A lone cysteine lies among the leucines, methionines and phenylalanines of a helical surface edged with charged residues. That surface is the site on our target, the small subunit of exodeoxyribonuclease VII from Gammaproteobacteria. Every structure and binding effect here is predicted by computer, not measured.

Target: MTAKKISPPAPDATDDPVSRFEASLTELEAIVARMERGDLPLEESLSLFERGMGLTKVCRTSLETAELRVRNLLDADPVIDTGAPPAGR

Starting design: MSEEEREEKKERIISIIDKFEEFLEREEISKEDLEELLREIKEVVEGSSPEAIEYYRKAEEFLEEGFGDEVLVLLYAELAILYVVKDLQ

The design is an 89-residue minibinder that meets the target mainly through helices 1 and 4. Swaps always refer to binder residues, and the partners they touch belong to the target. Each variant is compared with the template, the best design so far.

## Variant 1

Q: Binder E3, in helix 1, has no steady partner, while V71, in helix 4, touches target M35. What does E3K/V71N do?

A: It ranks higher and becomes the template. K3 stays free, N71 meets target F49, and binder L75 adds target G52 and M53. Helix 4 may sit better, though neither swap is tested alone.

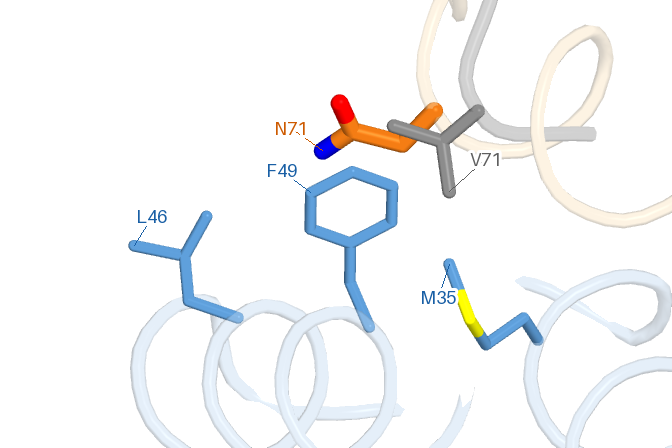
V71N with target M35, L46 and F49, showing the old side chain in gray, the new in orange and target residues in blue. In every panel, a dashed line is a polar contact in that particular model; the description keeps to bonds found in a majority of the models.

## Variant 2

Q: In helix 4, L74 rests on target F49 and M53, and L79 on L28, E29 and V32. How does L74Y/L79V fare?

A: Predicted affinity falls. Y74 only grazes F49, and V79 keeps just L28. Valine is probably too short to span this patch, and tyrosine may fit poorly too.

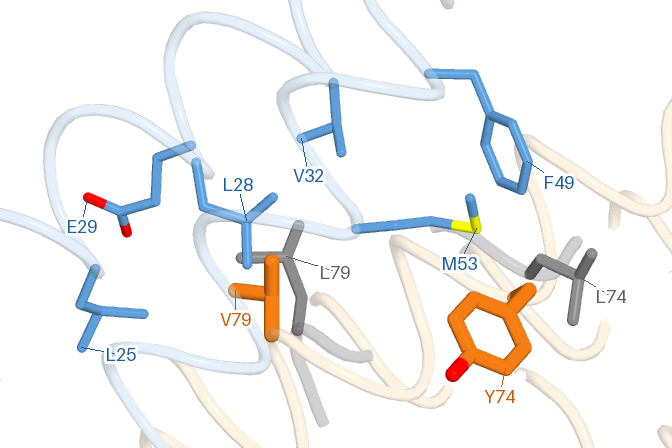
L74Y/L79V with target L28, E29, V32, F49 and M53.

## Variant 3

Q: Helix 1's I13 touches target L63; helix 4's Y76 covers V32 and E36 and hydrogen-bonds to the latter. What follows from I13V/Y76D?

A: Predicted binding is reduced. V13 hardly reaches L63, and D76 sets a negative charge beside E36. Trading a hydrogen bond and ring packing for repulsion is the likely cost.

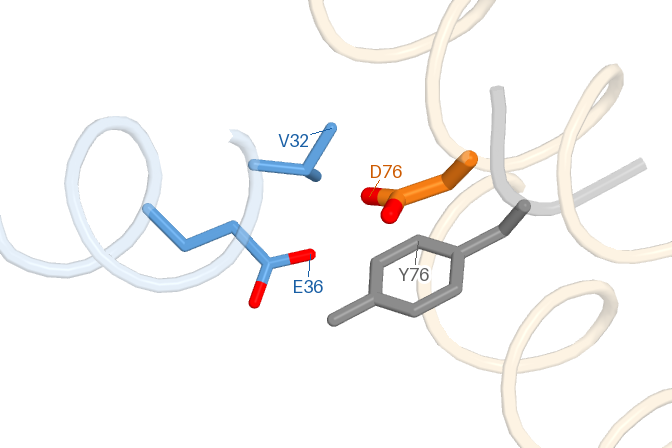
Y76D with target V32 and E36.

## Variant 4

Q: F20, in helix 1, contacts target M53 and T56. L75, in helix 4, nestles among V32, M35, F49, G52 and M53. What about F20L/L75F?

A: This variant ranks lower. L20 has no steady partner, and F75 gains L28 but gives up M53. Either the lost ring at 20 or the added bulk at 75 could be responsible.

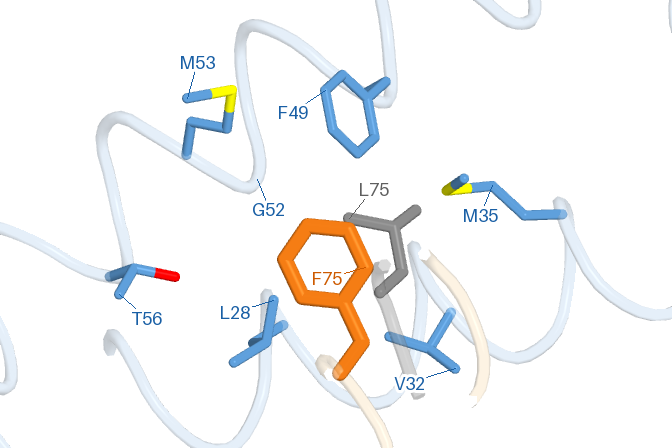
L75F with target L28, V32, M35, F49, G52 and M53.

## Variant 5

Q: Helix 1's K10 leans on target L63, and L75 fills the hollow around G52. Where does K10Q/L75F land?

A: Far lower in the ranking. Q10 hydrogen-bonds to target E67, F75 again trades M53 for L28, and the binder shifts. A rigid ring may suit this hollow poorly, although the steeper fall suggests that the accompanying swap matters too.

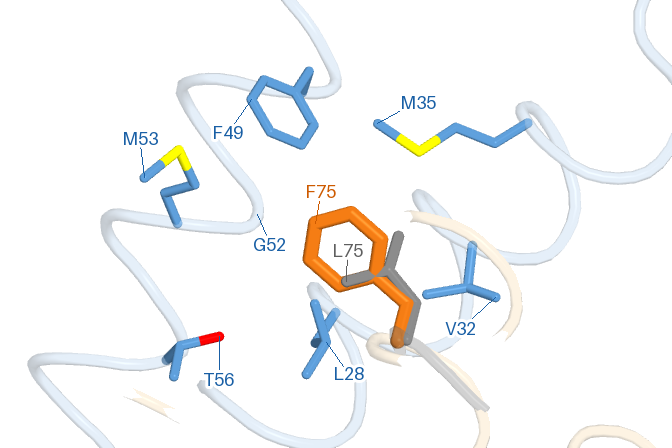
L75F with target L28, V32, M35, F49 and M53, the old binder overlaid on the new pose.

## Variant 6

Q: Along helix 4, L72 touches target M35 and E36, L75 occupies its hollow, and Y83 lies against L25 and E29, hydrogen-bonding to the glutamate. What comes of L72M/L75W/Y83W?

A: The variant is predicted to bind more weakly. All the old partners remain and W75 adds L28, but helix 1 loses contact with target M53, C59 and L63. The extra bulk may prop that helix away.

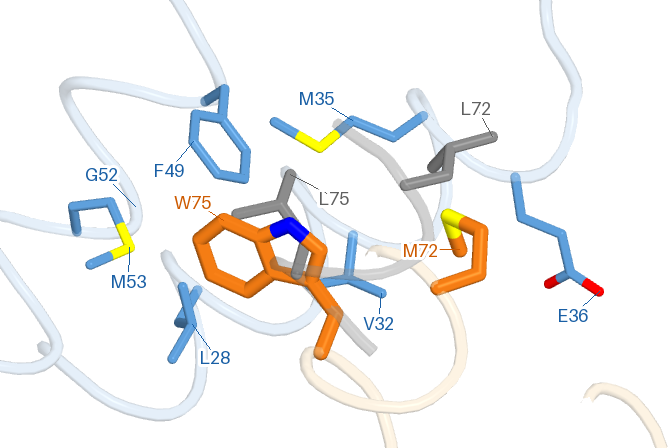
L72M/L75W with target L28, V32, M35, E36, F49 and M53.

## Variant 7

Q: In helix 1, I14 brushes target R60 and L63, and E21 forms a salt bridge with R60. What happens with I14V/E21D?

A: Predicted binding is essentially unchanged, so the template stays. The pose shifts and V14 skims target R71, while D21 keeps the bridge. The shorter acid appears sufficient.

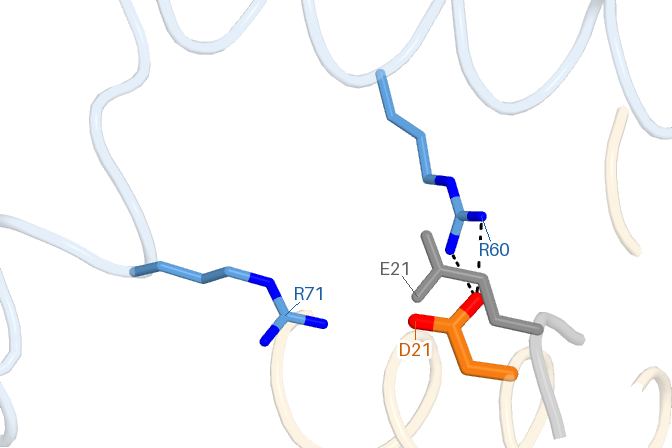
E21D with target R60 and R71.

## Variant 8

Q: I14 lies lightly against target R60 and L63, while L79 spans L28, E29 and V32. How does I14M/L79M compare?

A: Predicted affinity falls sharply. The binder moves, M14 finds no steady partner, and M79 exchanges V32 for L25. Leucine's branched tip may hold this patch better than flexible methionine.

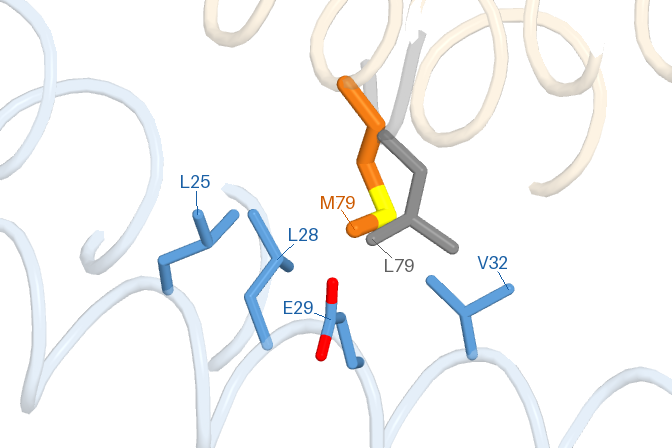
L79M with target L25, L28, E29 and V32.

## Variant 9

Q: K10 touches target L63, L75 sits between V32, M35 and F49, and helix 4's K86 rests on F21. What does K10A/L75E/K86R bring?

A: It ranks far lower. The binder cannot be placed reliably, so there are no new contacts to read. Burying a carboxylate in the oily hollow at 75 is the chief suspect.

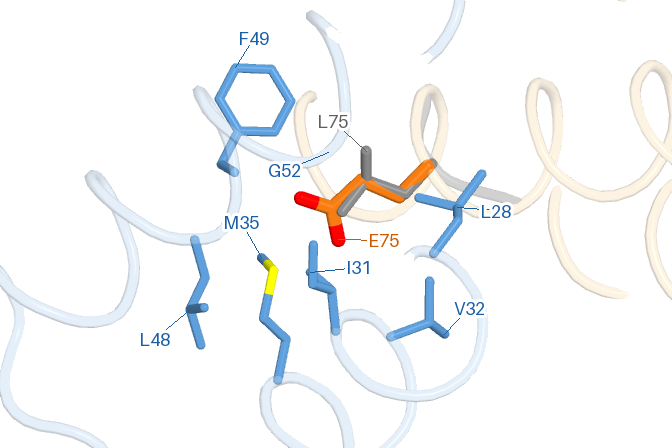
L75E with target L28, V32, M35 and F49, the variant overlaid on the template's pose.

## Variant 10

Q: In helix 1, E7 lies near the like-charged target E67, and L24 touches M53. What is the effect of E7M/L24I?

A: The ranking holds about level, and the template is kept. M7 has no steady partner, and I24 retains M53. The repulsion at this probably exposed edge seems to cost little.

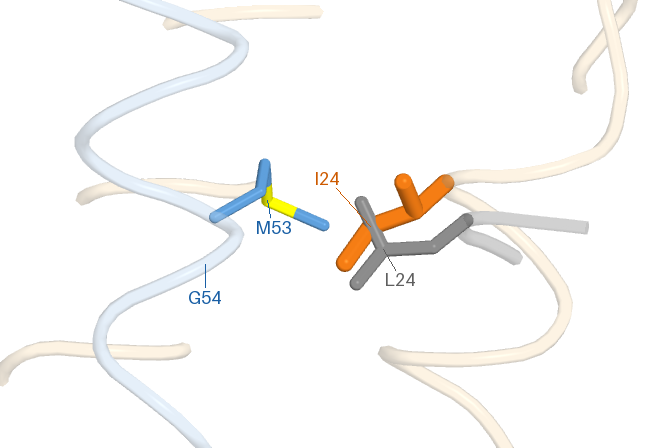
L24I with target M53 and G54.

## Variant 11

Q: E7 neighbors target E67, while helix 4's L82 fits against F21, L25 and C59. What do we get from E7K/L82Y?

A: Predicted binding is greatly reduced, and no dependable pose emerges. Lysine should be comfortable near a glutamate, so the likelier trouble is a tyrosine too large for the space beside C59.

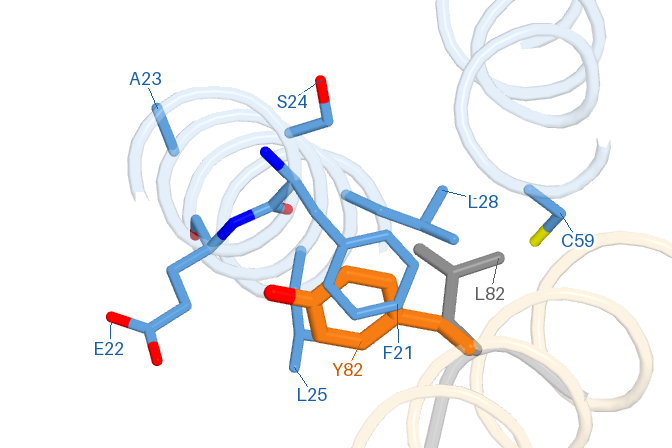
L82Y with target F21, L25, L28 and C59, the variant overlaid on the template's pose.

## Variant 12

Q: In helix 4, E78 touches target L28, M53 and T56, hydrogen-bonding to the T56 backbone. V85 meets F21, C59 and L63. How does E78N/V85M do?

A: Predicted affinity rises, making this the template. N78 keeps T56 and M85 keeps L63, while binder K58 and F62 engage target E36. Removing a charge from largely nonpolar surroundings may help, but the swaps share the credit.

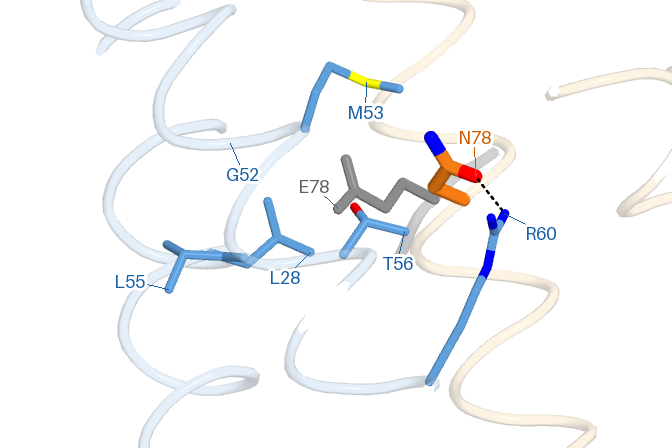
E78N with target L28, M53, T56 and R60.

## Variant 13

Q: Now N78 touches target T56, L82 touches L25, T56 and C59, and M85 touches L63. What does N78Q/L82M/M85I yield?

A: It ranks lower. Q78 hydrogen-bonds to T56 and the G52 backbone, M82 spreads to F21, S24 and L28, and I85 meets F21 and C59. However, the pose shifts, and binder Y55, F62 and L72 lose contacts with target E29, E36 and M35. Longer side chains may lever that end loose.

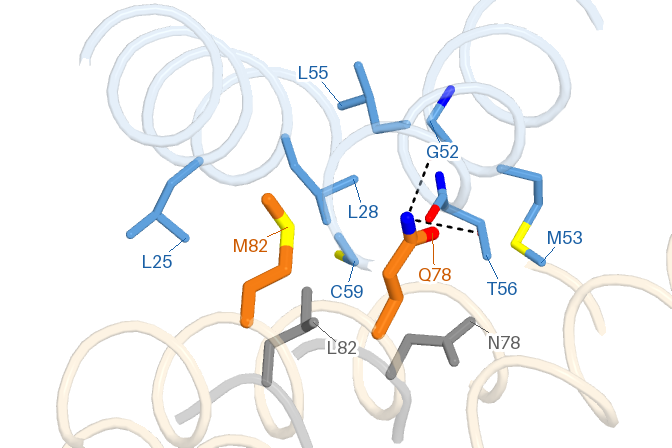
N78Q/L82M with target L25, L28, G52, T56 and C59.

## Variant 14

Q: Helix 1's I17 lies along target R60, and L82 against L25, T56 and C59. K86 touches F21 and forms a salt bridge with E22. What about I17V/L82V/K86L?

A: This variant is predicted to bind more tightly and takes over as template. V17 keeps R60, V82 meets F21 and C59, and L86 covers F21 and L63. A compact residue at 82 and a nonpolar one at 86 plausibly suit this hydrophobic corner, though no swap is isolated.

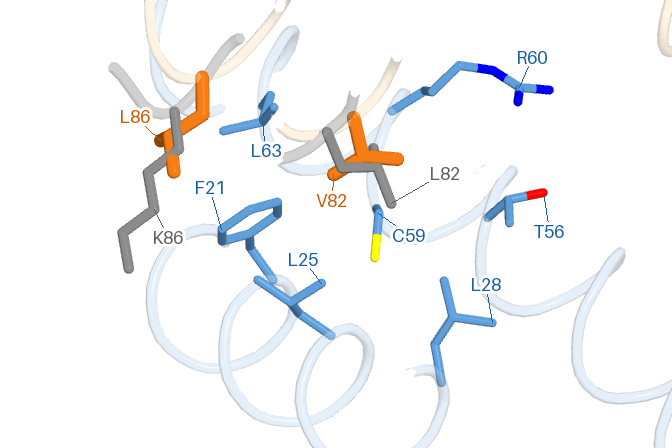
L82V/K86L with target F21, L25, C59 and L63.

## Variant 15

Q: L24 now reaches target F49 and M53, and L79 still spans L28, E29 and V32. How does L24V/L79M turn out?

A: Predicted binding is reduced. V24 only skims M53, M79 lets go of V32, and binder Y55 leaves target E29. Every replacement of L79 has lost V32, which suggests that contact matters.

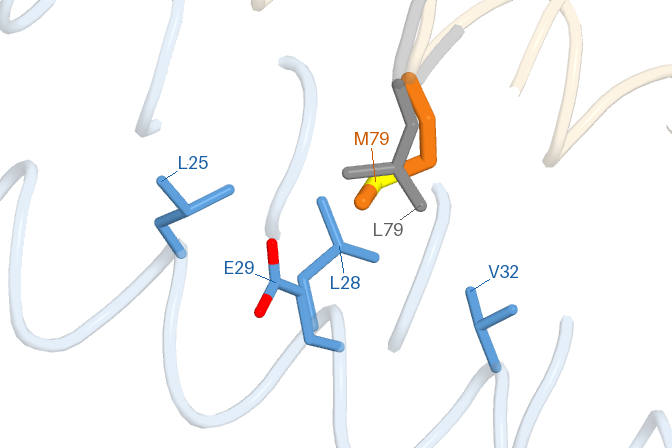
L79M with target L25, L28, E29 and V32.

## Variant 16

Q: Helix 1's E8 has no steady partner, and E21 pairs with target R60. What does E8R/E21D do?

A: Predicted affinity scarcely moves, leaving the template in place. R8 stays free and D21 preserves the salt bridge, so the interface presumably notices little difference.

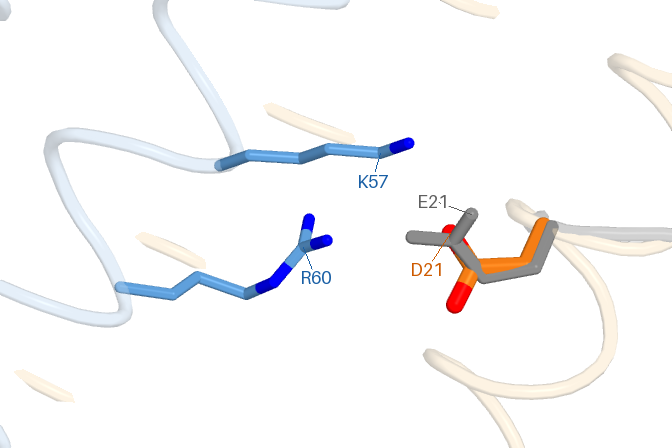
E21D with target K57 and R60.

## Variant 17

Q: L24 contacts target F49 and M53, while Q89, at the binder's tail, brushes L63 and E67. Where does L24V/Q89L rank?

A: About level with the template, which stays. V24 holds M53, and L89 rests against E67. Valine seems tolerable at 24, pointing to L79M as the likelier cause of variant 15's decline.

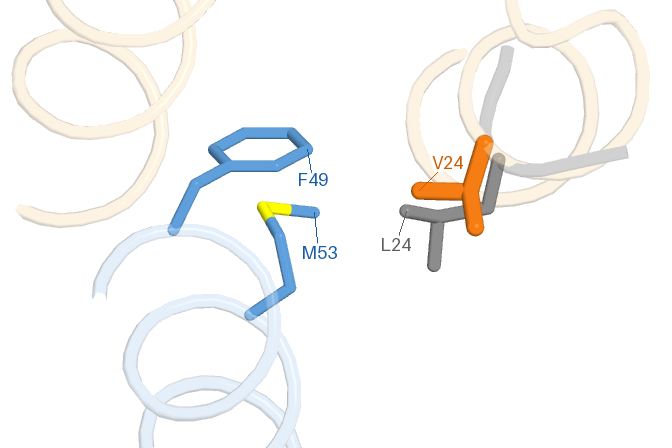
L24V with target F49 and M53.

## Variant 18

Q: E21 forms its salt bridge with target R60, and V82 sits against F21 and C59. What results from E21D/V82I?

A: Predicted binding is about the same, and the swaps are not kept. D21 only grazes K57 and R60, while I82 adds T56. Position 82 apparently has room for another methylene, and the bridge may be dispensable.

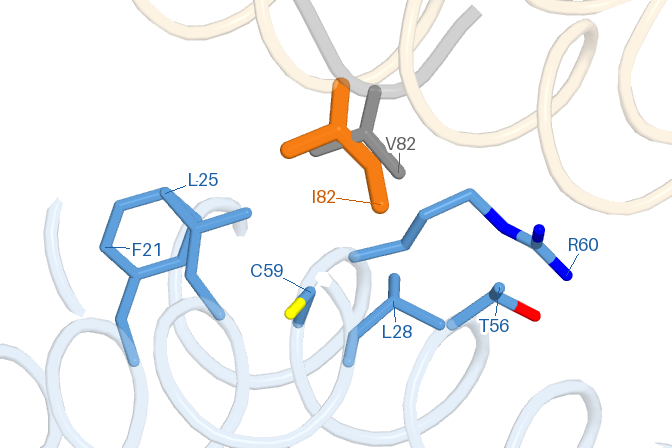
V82I with target F21, T56 and C59.

## What the target wants

The best design is variant 14, carrying E3K/I17V/V71N/E78N/L82V/V85M/K86L. It ranks far higher than the start, and its interface is predicted with confidence.

Final design: MSKEEREEKKERIISIVDKFEEFLEREEISKEDLEELLREIKEVVEGSSPEAIEYYRKAEEFLEEGFGDENLVLLYANLAIVYVMLDLQ

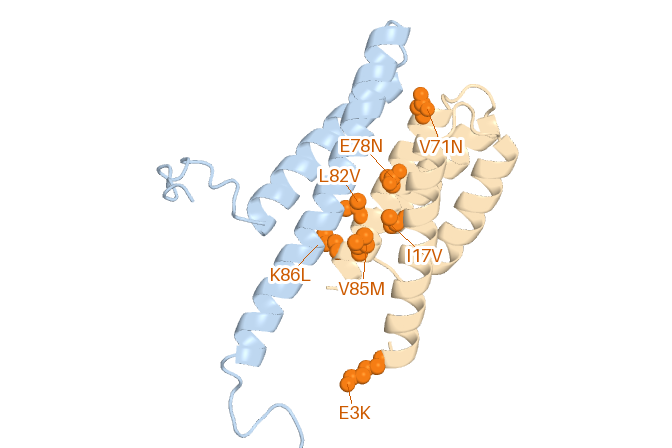
The whole final complex, with the target in pale blue, the binder in pale orange and side chains that differ from the start as orange spheres.

The predictions favor a helix 4 whose aliphatic side chains fit the target's nonpolar face closely. Leucine suits binder position 75, among target V32, M35, F49, G52 and M53, and position 79, across L28, E29 and V32. Valine or isoleucine suits 82, beside target F21 and C59, with leucine at 86 covering F21 and L63. Asparagines at 71 and 78 and methionine at 85 also arrive in higher-ranking variants, always alongside other swaps.

Around this core, binder Y55 and Y83 hydrogen-bond to target E29, and Y76 to E36. Binder K10, E21 and K58 pair with target E67, R60 and E36, respectively. Helix 1 is forgiving in places, accepting either acid at 21 and leucine, isoleucine or valine at 24.

The predictions argue against rings or an acid at 75, valine or methionine at 79, tyrosine at 82, and an acid at 76 facing target E36. Here, a snug fit appears to count for more than extra bulk or additional contacts.